# Side-chain replacements in a minibinder against a Tissierellia protein

The starting design is a helical, 89-residue minibinder that sits against its target mainly through helix 2, helix 3 and the loop between them. The target is a putative Se/S carrier protein-like domain-containing protein from Tissierellia, possibly just one domain of it.

Target sequence: MIKEEFCVAVFNSTNHAIQGERILKDRNIKIKVIPTPREITASCGLSIRFDKNFLEEVLSCIQSTSLNIKGIYEIMRENGKRIVSKVY

Starting binder: SLRERLARLFDELFEEVKAFFKKHAPGLEGDLENQRKEPKKLKNVRDRFKYFKIFAMGLFKNYAEEKGLANYEELKKELEAIFDKYMNQ

A model of the two together, with the target as the first chain:
């Protein structure tokens, strides 16, 4: 069983992250603002964590709202190691 | 002005948080400085305090998990108390 699996949206600025938080909350997507994981190169130290099951809905928001995301990564913990995959 | 006073309070908060990290999570001071030097100013001063708290608390949690700090809960409360002093919430 995978111990930990989630998605992280990264941003170019804190303002973009704050706007992202609001847009996703308004869509009733369960999110948490977190420090950007150190395994991910990003321009902003704040990112948004969300469950993998919301990925398609988040991608839809990119096309239909002012959501401005630099990228989305999937993080999995496997055998005590984090595996990071870019998914957008 | 109130805006100028709040900016000075944020600077004081930042220095206390930085001192906490220097003592309890050495090596993360640069991460705090980078988060402070965000290219665009937040329009809402209350948001500066809120999101800096989210960043610092999360950063310390990640450090504590990585290092296996036995006194994490005590130190977490200490860090929260620093923020409470300036945020009055």
């Amino acid at each position: 069983m995978i111990k930990e699996e989630f998605c992280v949206a990264v941003f170019n600025s804190t303002n973009h992250a704050i706007q992202g938080e609001r847009i996703l909350k308004d869509r009733n997507i369960k999110i948490k603002v977190i420090p950007t994981p150190r395994e991910i190169t990003a321009s902003c130290g704040l990112s948004i964590r969300f469950d993998k099951n919301f990925l398609e809905e988040v991608l839809s928001c990119i096309q239909s709202t002012s959501l401005n995301i630099k990228g989305i990564y999937e993080i999995m913990r496997e055998n005590g190691k984090r595996i990071v995959s870019k998914v957008y | 002005s109130l805006r100028e006073r709040l900016a000075r309070l944020f600077d004081e908060l930042f220095e206390e948080v930085k001192a906490f990290f220097k003592k309890h999570a050495p090596g993360l001071e640069g991460d705090l400085e980078n988060q402070r030097k965000e290219p665009k100013k937040l329009k809402n001063v209350r948001d500066r305090f809120k999101y800096f708290k989210i960043f610092a608390m999360g950063l310390f949690k990640n450090y504590a998990e990585e290092k296996g700090l036995a006194n994490y809960e005590e130190l977490k409360k200490e860090l929260e108390a620093i923020f409470d002093k300036y945020m009055n919430q």

Below, target residues are labelled as such, and all others are the binder's. On helix 2, Glu38 hydrogen-bonds to target Thr14, including its backbone. Leu42, in the loop, rests on target Thr14 and Ile18. On helix 3, Tyr51 lies against target Ile18, Glu21 and Leu46 and hydrogen-bonds to that glutamate. Ile54 meets target Val33, Phe55 covers target Pro35, Gly45 and Leu46, and Lys61 sits near the similarly charged target Lys32.

All structures and outcomes here are computed predictions, with no experiment behind them. Each candidate is built from and compared with the reference, meaning the best design so far.

## p.Leu42Asn and p.Glu66Ser

Put simply, this pair is predicted to make the binder stick far less tightly. The candidate has no reliable pose. Glu66 on helix 3 has no steady contact to lose, so the likelier cause is putting a polar amide where leucine meets hydrophobic target Ile18.

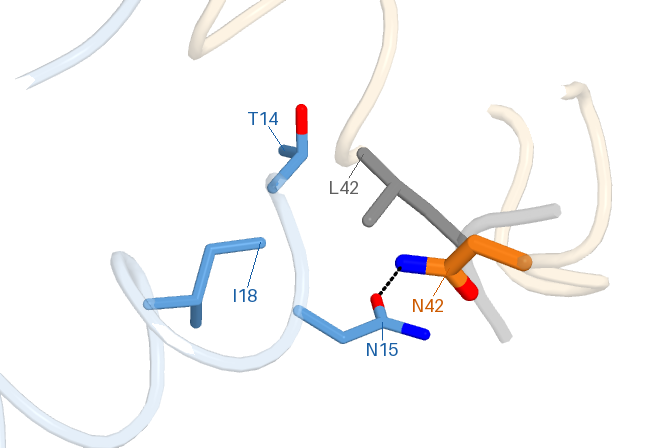
p.Leu42Asn beside target Thr14, Asn15 and Ile18, with the old side chain gray, the new one orange and target residues blue. Only one of the repeated predictions is pictured each time, with dashes for its possible hydrogen bonds; the text follows the consensus of the predictions, so the two can differ.

## p.Lys41Glu, p.Tyr51Asn and p.Phe55Pro

The model suggests that these replacements leave affinity far lower, with no dependable placement. Lys41 only grazes target Asn15, so losing both aromatic rings probably matters more. Proline may also distort helix 3.

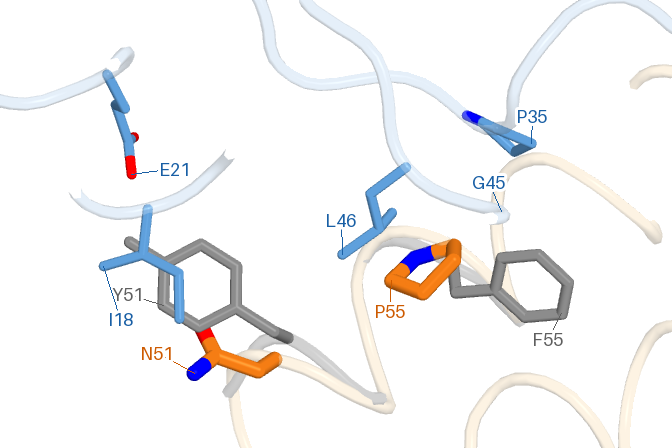
p.Phe55Pro and p.Tyr51Asn overlaid on the earlier pose, with target Ile18, Glu21, Pro35 and Leu46.

## p.Glu38Ala and p.Lys61Glu

In this variant, the predicted bond with the target is far weaker than in the reference, and the pose is uncertain. Alanine cannot make glutamate's hydrogen bonds to target Thr14. Reversing the charge near target Lys32 looks attractive, but any benefit is hidden here.

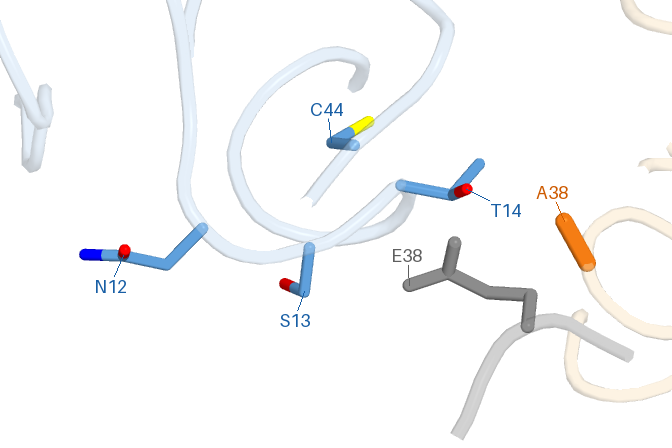
p.Glu38Ala beside target Asn12, Ser13, Thr14 and Cys44.

## p.Tyr51Ala, p.Phe55His and p.Leu59Ala

With these replacements, modelled binding suffers badly. No convincing pose emerges, plausibly because helix 3 loses so much hydrophobic surface. The ring on target Ile18 disappears, the ring on target Pro35 becomes smaller and more polar, and Leu59, which brushes that proline, is cut short.

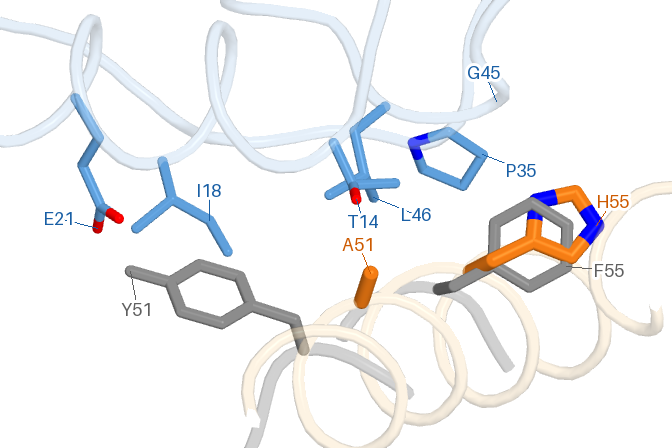
p.Tyr51Ala and p.Phe55His with target Ile18, Glu21, Pro35 and Leu46.

## p.Leu42Arg and p.Phe55Leu

Modelling suggests that the binder loses much of its affinity with this pair. Its position becomes uncertain. Arginine brings charge to a site facing target Ile18, while leucine lacks the flat face that covers target Gly45, so either could be responsible.

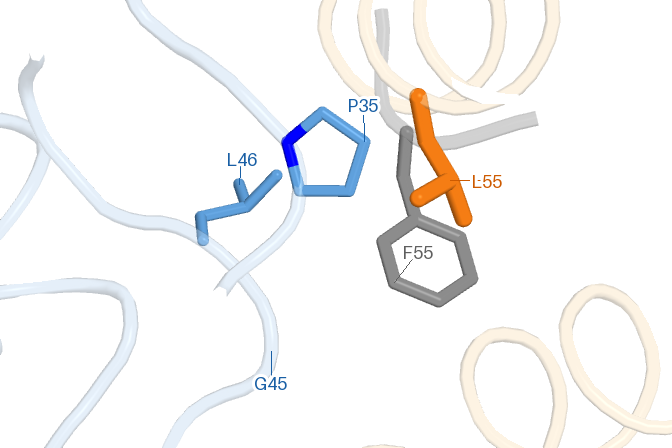
p.Phe55Leu with target Pro35, Gly45 and Leu46.

## p.Glu38Gln and p.Phe55Tyr

In short, this candidate is expected to stick about as tightly as before, so the reference stays. Gln38 keeps the hydrogen bond to the backbone of target Thr14 but loses the one to its side chain. Tyr55 covers the same patch as phenylalanine, and Gln35 gains a hydrogen bond to the backbone of target Gly45. Gains and losses may cancel.

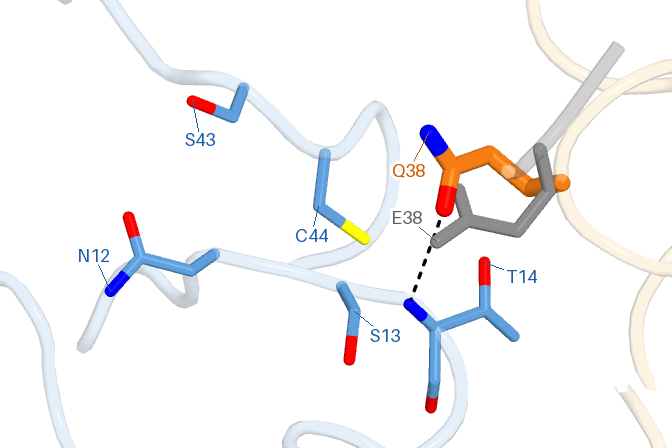
p.Glu38Gln among target Ser13, Thr14, Ser43 and Cys44.

## p.Gln35Leu, p.Tyr51Phe and p.Leu59Trp

The model puts affinity far lower after these replacements and finds no trustworthy pose. Phenylalanine lacks the hydroxyl that bonds to target Glu21. However, leucine at 35 and bulky tryptophan at 59 also alter the interface rim, so the hydroxyl cannot take the blame alone.

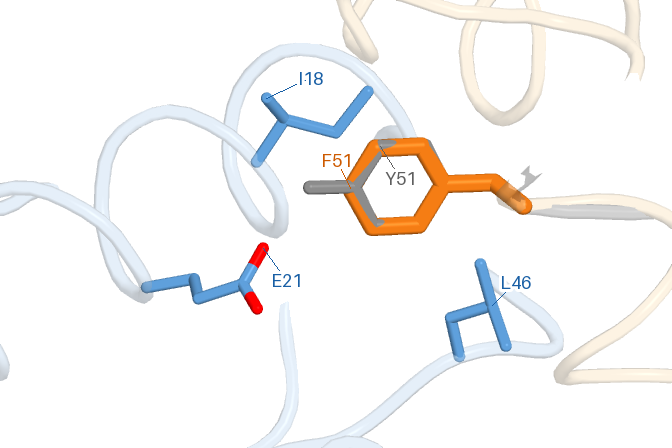
p.Tyr51Phe overlaid on the earlier pose, with target Ile18, Glu21 and Leu46.

## p.Lys41Ile and p.Phe55Trp

Here the computed association is far weaker than the reference's. The binder shifts, Ile41 settles against target Asn15 with a backbone hydrogen bond, and Lys50 forms a salt bridge with target Glu21. Yet Trp55 keeps only target Gly45 from the old patch, suggesting that the larger ring fits poorly.

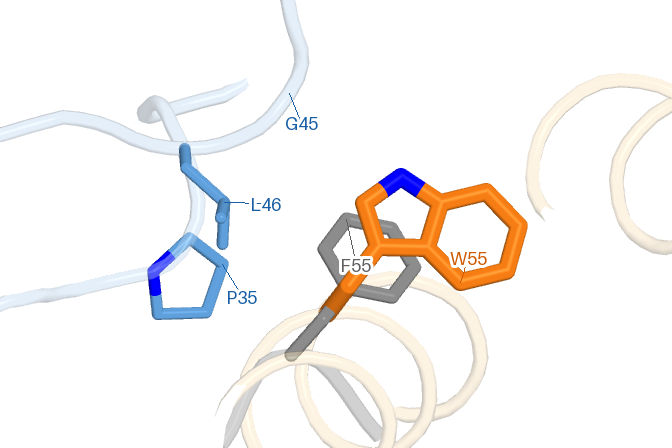
p.Phe55Trp with target Pro35, Gly45 and Leu46.

## p.Phe55Asp and p.Glu66Ser

As for this pair, predicted binding suffers heavily, and no clear pose remains. Aspartate is short and costly to strip of water, so it is probably a poor substitute for a ring lying on target Pro35 and Leu46.

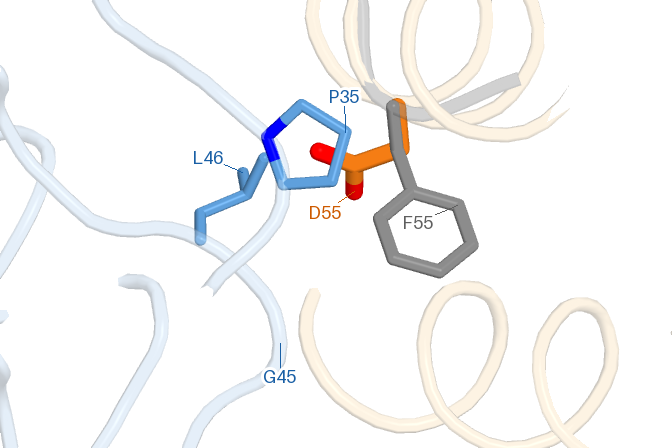
p.Phe55Asp overlaid on the earlier pose, with target Pro35, Gly45 and Leu46.

## p.Lys41Val and p.Leu59Phe

Modelling indicates a large loss of affinity with these replacements. In a shifted pose, Val41 lies against target Asn15, Ile18 and Gln19, while Phe59 finds no lasting partner. Glu38 loses its hydrogen bonds to target Thr14, and Phe55 leaves target Pro35. The new contacts apparently cannot repay those losses.

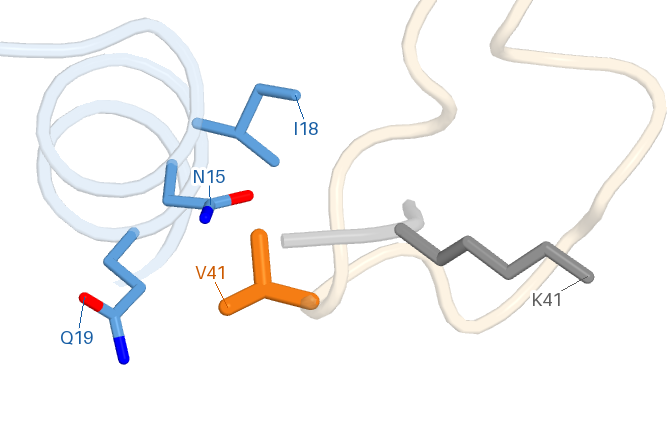
p.Lys41Val with target Asn15, Ile18 and Gln19, the old binder overlaid on the new pose.

## p.Gln35Glu, p.Phe55Tyr and p.Phe83Ala

Put simply, this set is predicted to make the binder stick more tightly, and all three replacements carry forward. Tyr55 preserves the packing on target Pro35, Gly45 and Leu46, and Leu59 now rests on that proline too. Glu35 gives up glutamine's faint contacts, and position 83 on helix 4 has no steady contact either way. Closer seating of helix 3 may explain the gain, but no replacement is isolated.

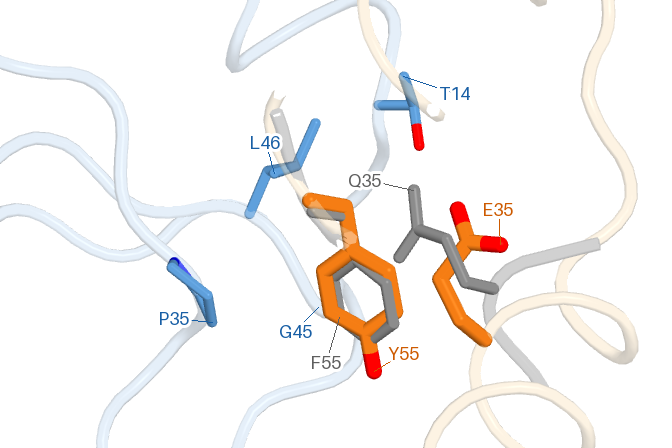
p.Phe55Tyr and p.Gln35Glu with target Thr14, Pro35, Gly45 and Leu46.

## p.Glu38Ala, p.Glu66Gly and p.Ala81Lys

The model suggests that this set leaves affinity far below the new reference's. Ala38 loses the hydrogen bonds to target Thr14 and merely skims target Ser43, Cys44 and Gly45. The binder moves, and Leu59 comes off target Pro35. Positions 66 and 81 make no steady contacts, which again points toward position 38, although glycine could also loosen helix 3.

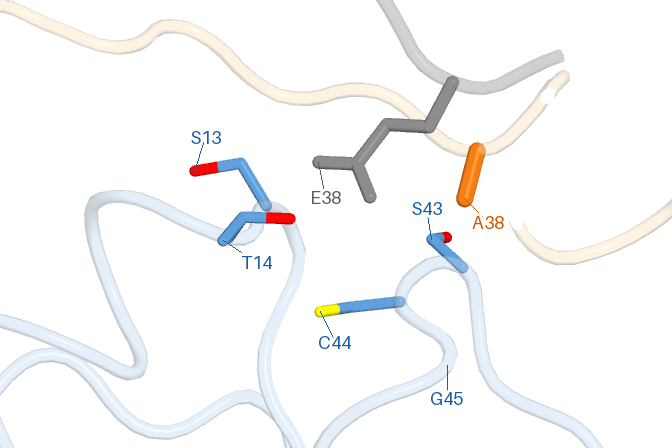
p.Glu38Ala with target Thr14, Ser43, Cys44 and Gly45.

## p.Ala7Lys and p.Asp47Asn

In this variant, the predicted bond with the target is stronger, and both replacements enter the reference. Lys7 on helix 1 does not engage the target, and Asn47 on helix 3 touches target Ile18 more lightly than aspartate does. Glu38 gains packing on target Thr14, but the contacts do not clearly explain the improvement.

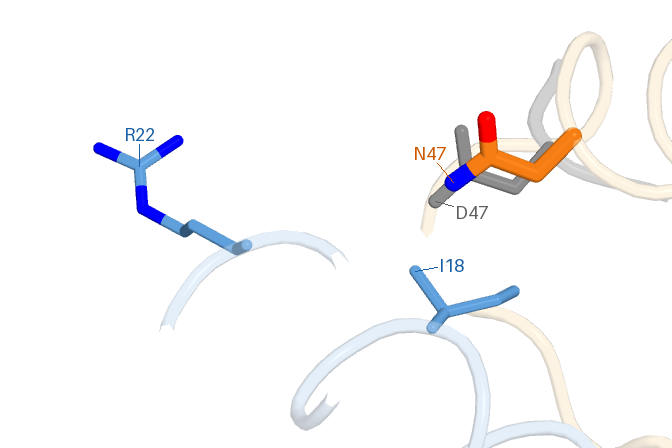
p.Asp47Asn beside target Ile18 and Arg22.

## p.Gly30Lys and p.Asn47Asp

With this pair, computed binding is essentially unaffected, and the reference stands. Position 30 on helix 2 stays out of contact, and either residue at 47 just brushes target Ile18. That argues against charge removal at 47 as the sole source of the preceding gain.

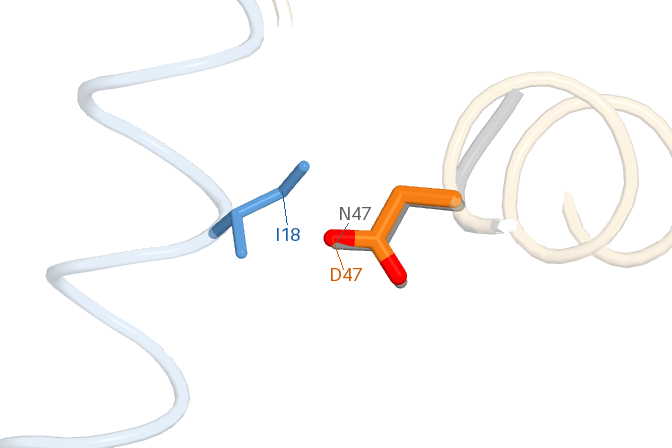
p.Asn47Asp beside target Ile18.

## p.Lys61Ile and p.Glu65Lys

Modelling suggests that the binder loses a great deal of affinity with these helix 3 replacements. Ile61 removes the like-charge pairing with target Lys32, but Lys65 breaks glutamate's salt bridge to target Arg77. The pose changes, and Glu38 stops packing against target Thr14. The lost bridge may outweigh any relief from repulsion.

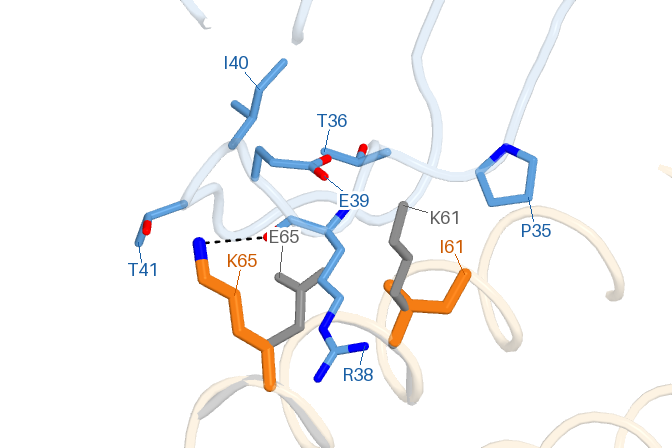
p.Lys61Ile and p.Glu65Lys with target Pro35, Arg38 and Glu39, the old binder overlaid on the new pose.

## p.Glu35Asn, p.Pro39Leu and p.Asn47Asp

In short, this candidate is expected to stick more tightly, and it becomes the reference. Asn35 and Leu39 make new, light contacts with target Leu46 and Thr14 respectively, while Asp47 loses touch with target Ile18. Glu38 trades its hydrogen bond to the backbone of target Thr14 for one to the backbone of target Gly45, and Leu42 gains packing on target Thr14 and Asn15. This rearrangement may be the benefit, even though Asp31 loses a salt bridge with target Arg38.

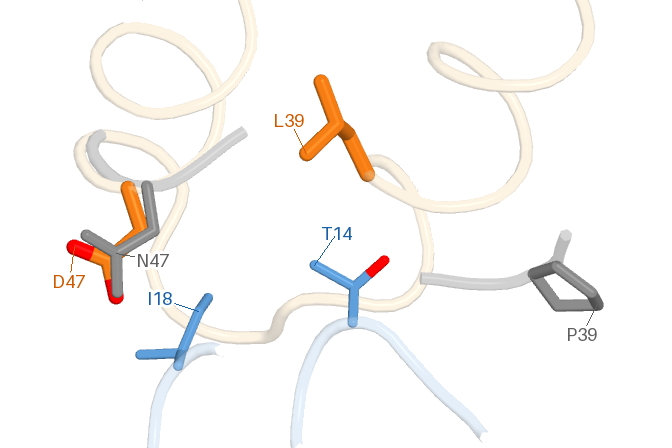
p.Asn47Asp and p.Pro39Leu with target Thr14 and Ile18.

## p.Glu38Arg, p.Tyr55Arg and p.Glu66Arg

The model puts affinity far lower with these arginines and cannot place the binder reliably. They replace the glutamate bonded to target Gly45, the ring on target Pro35, and Glu66, which in this reference forms a salt bridge with target Arg38. That attraction could turn into repulsion, though any of the three might do the damage.

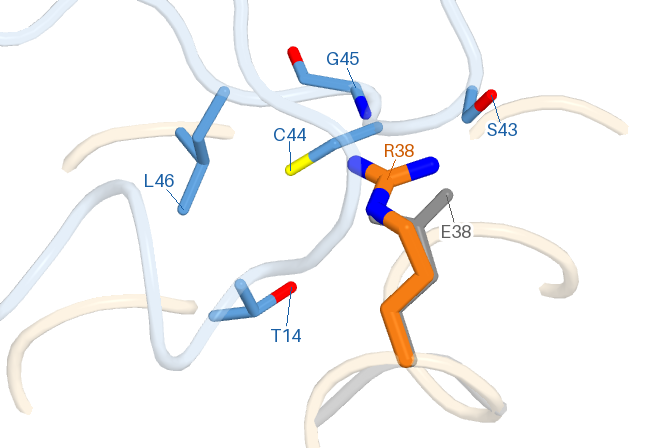
p.Glu38Arg overlaid on the earlier pose, with target Thr14, Cys44 and Gly45.

## p.Asn35Met, p.Tyr55Asp and p.Lys61Gln

This variant's computed hold on the target is far weaker than the reference's. Asp55 keeps only target Leu46, and neither Met35 nor Gln61 makes steady contact. As the binder slides, Ile54 reaches target Ile34 and Pro35, but Glu38 loses target Cys44 and Gly45. Exchanging a ring for a carboxylate is again the likeliest cause.

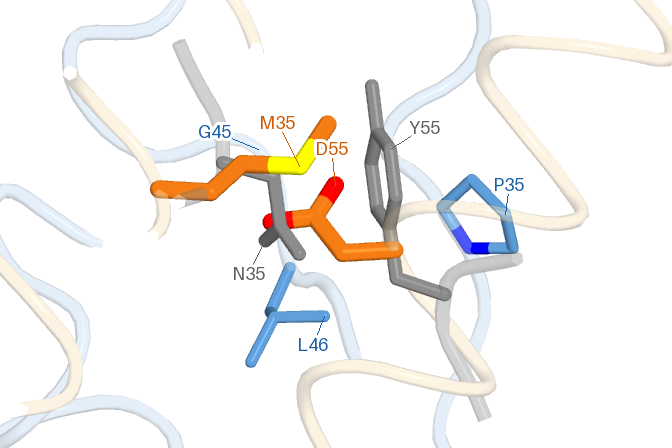
p.Tyr55Asp and p.Asn35Met with target Pro35, Gly45 and Leu46.

## p.Asn35Phe, p.Lys37Asp and p.Asp47Glu

As for this set, predicted binding is about unchanged, so it is not kept. Phe35 lies against target Gly45 and Leu46, Asp37 stays out of contact, and Glu47 grazes target Ile18. Extra packing at the rim brings no evident net benefit here.

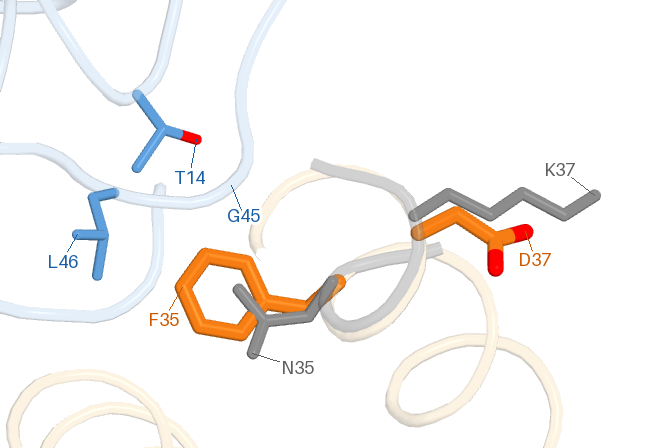
p.Asn35Phe and p.Lys37Asp with target Thr14, Gly45 and Leu46.

## The resulting design and what the target wants

The overall best is the candidate made with p.Glu35Asn, p.Pro39Leu and p.Asn47Asp, and it is predicted to bind far better than the start. Its net changes are p.Ala7Lys, p.Gln35Asn, p.Pro39Leu, p.Phe55Tyr and p.Phe83Ala, and its interface is modelled with confidence.

Final binder: SLRERLKRLFDELFEEVKAFFKKHAPGLEGDLENNRKELKKLKNVRDRFKYFKIYAMGLFKNYAEEKGLANYEELKKELEAIADKYMNQ

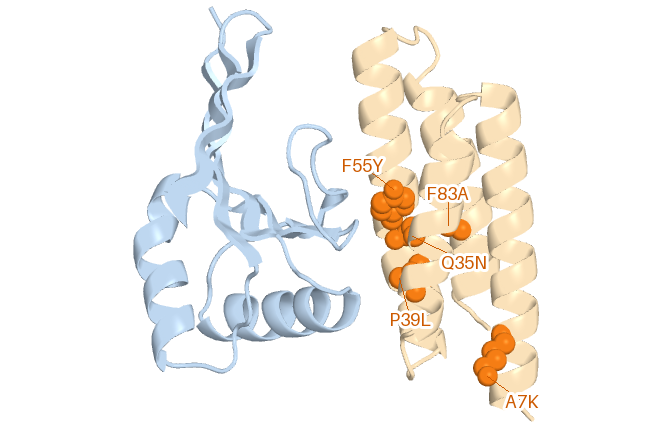
The whole final complex, with the target pale blue, the binder pale orange and side chains that differ from the start as orange spheres.

The predictions favor two aromatic rings on helix 3: tyrosine at 51, lying on target Ile18 and Leu46 and bonding to target Glu21, and tyrosine or phenylalanine at 55, covering target Pro35, Gly45 and Leu46. Beside them, Ile54 meets target Val33, though it is never varied. They also favor hydrophobic leucine at 42 against target Ile18, and a side chain at 38 that can hydrogen-bond to the target backbone, with glutamate retained and glutamine apparently tolerated. Acidic residues at 65 and 66 can pair with target arginines, while positions 35 and 47 accept several side chains.

The predictions disfavor candidates with charged, non-aromatic, histidine or tryptophan residues at 55, polar residues at 42, alanine or arginine at 38, or no tyrosine at 51. Since every candidate combines replacements, these preferences are inferences. They also suggest avoiding new contacts around position 41 when these come with a shift that pulls the ring at 55 off target Pro35.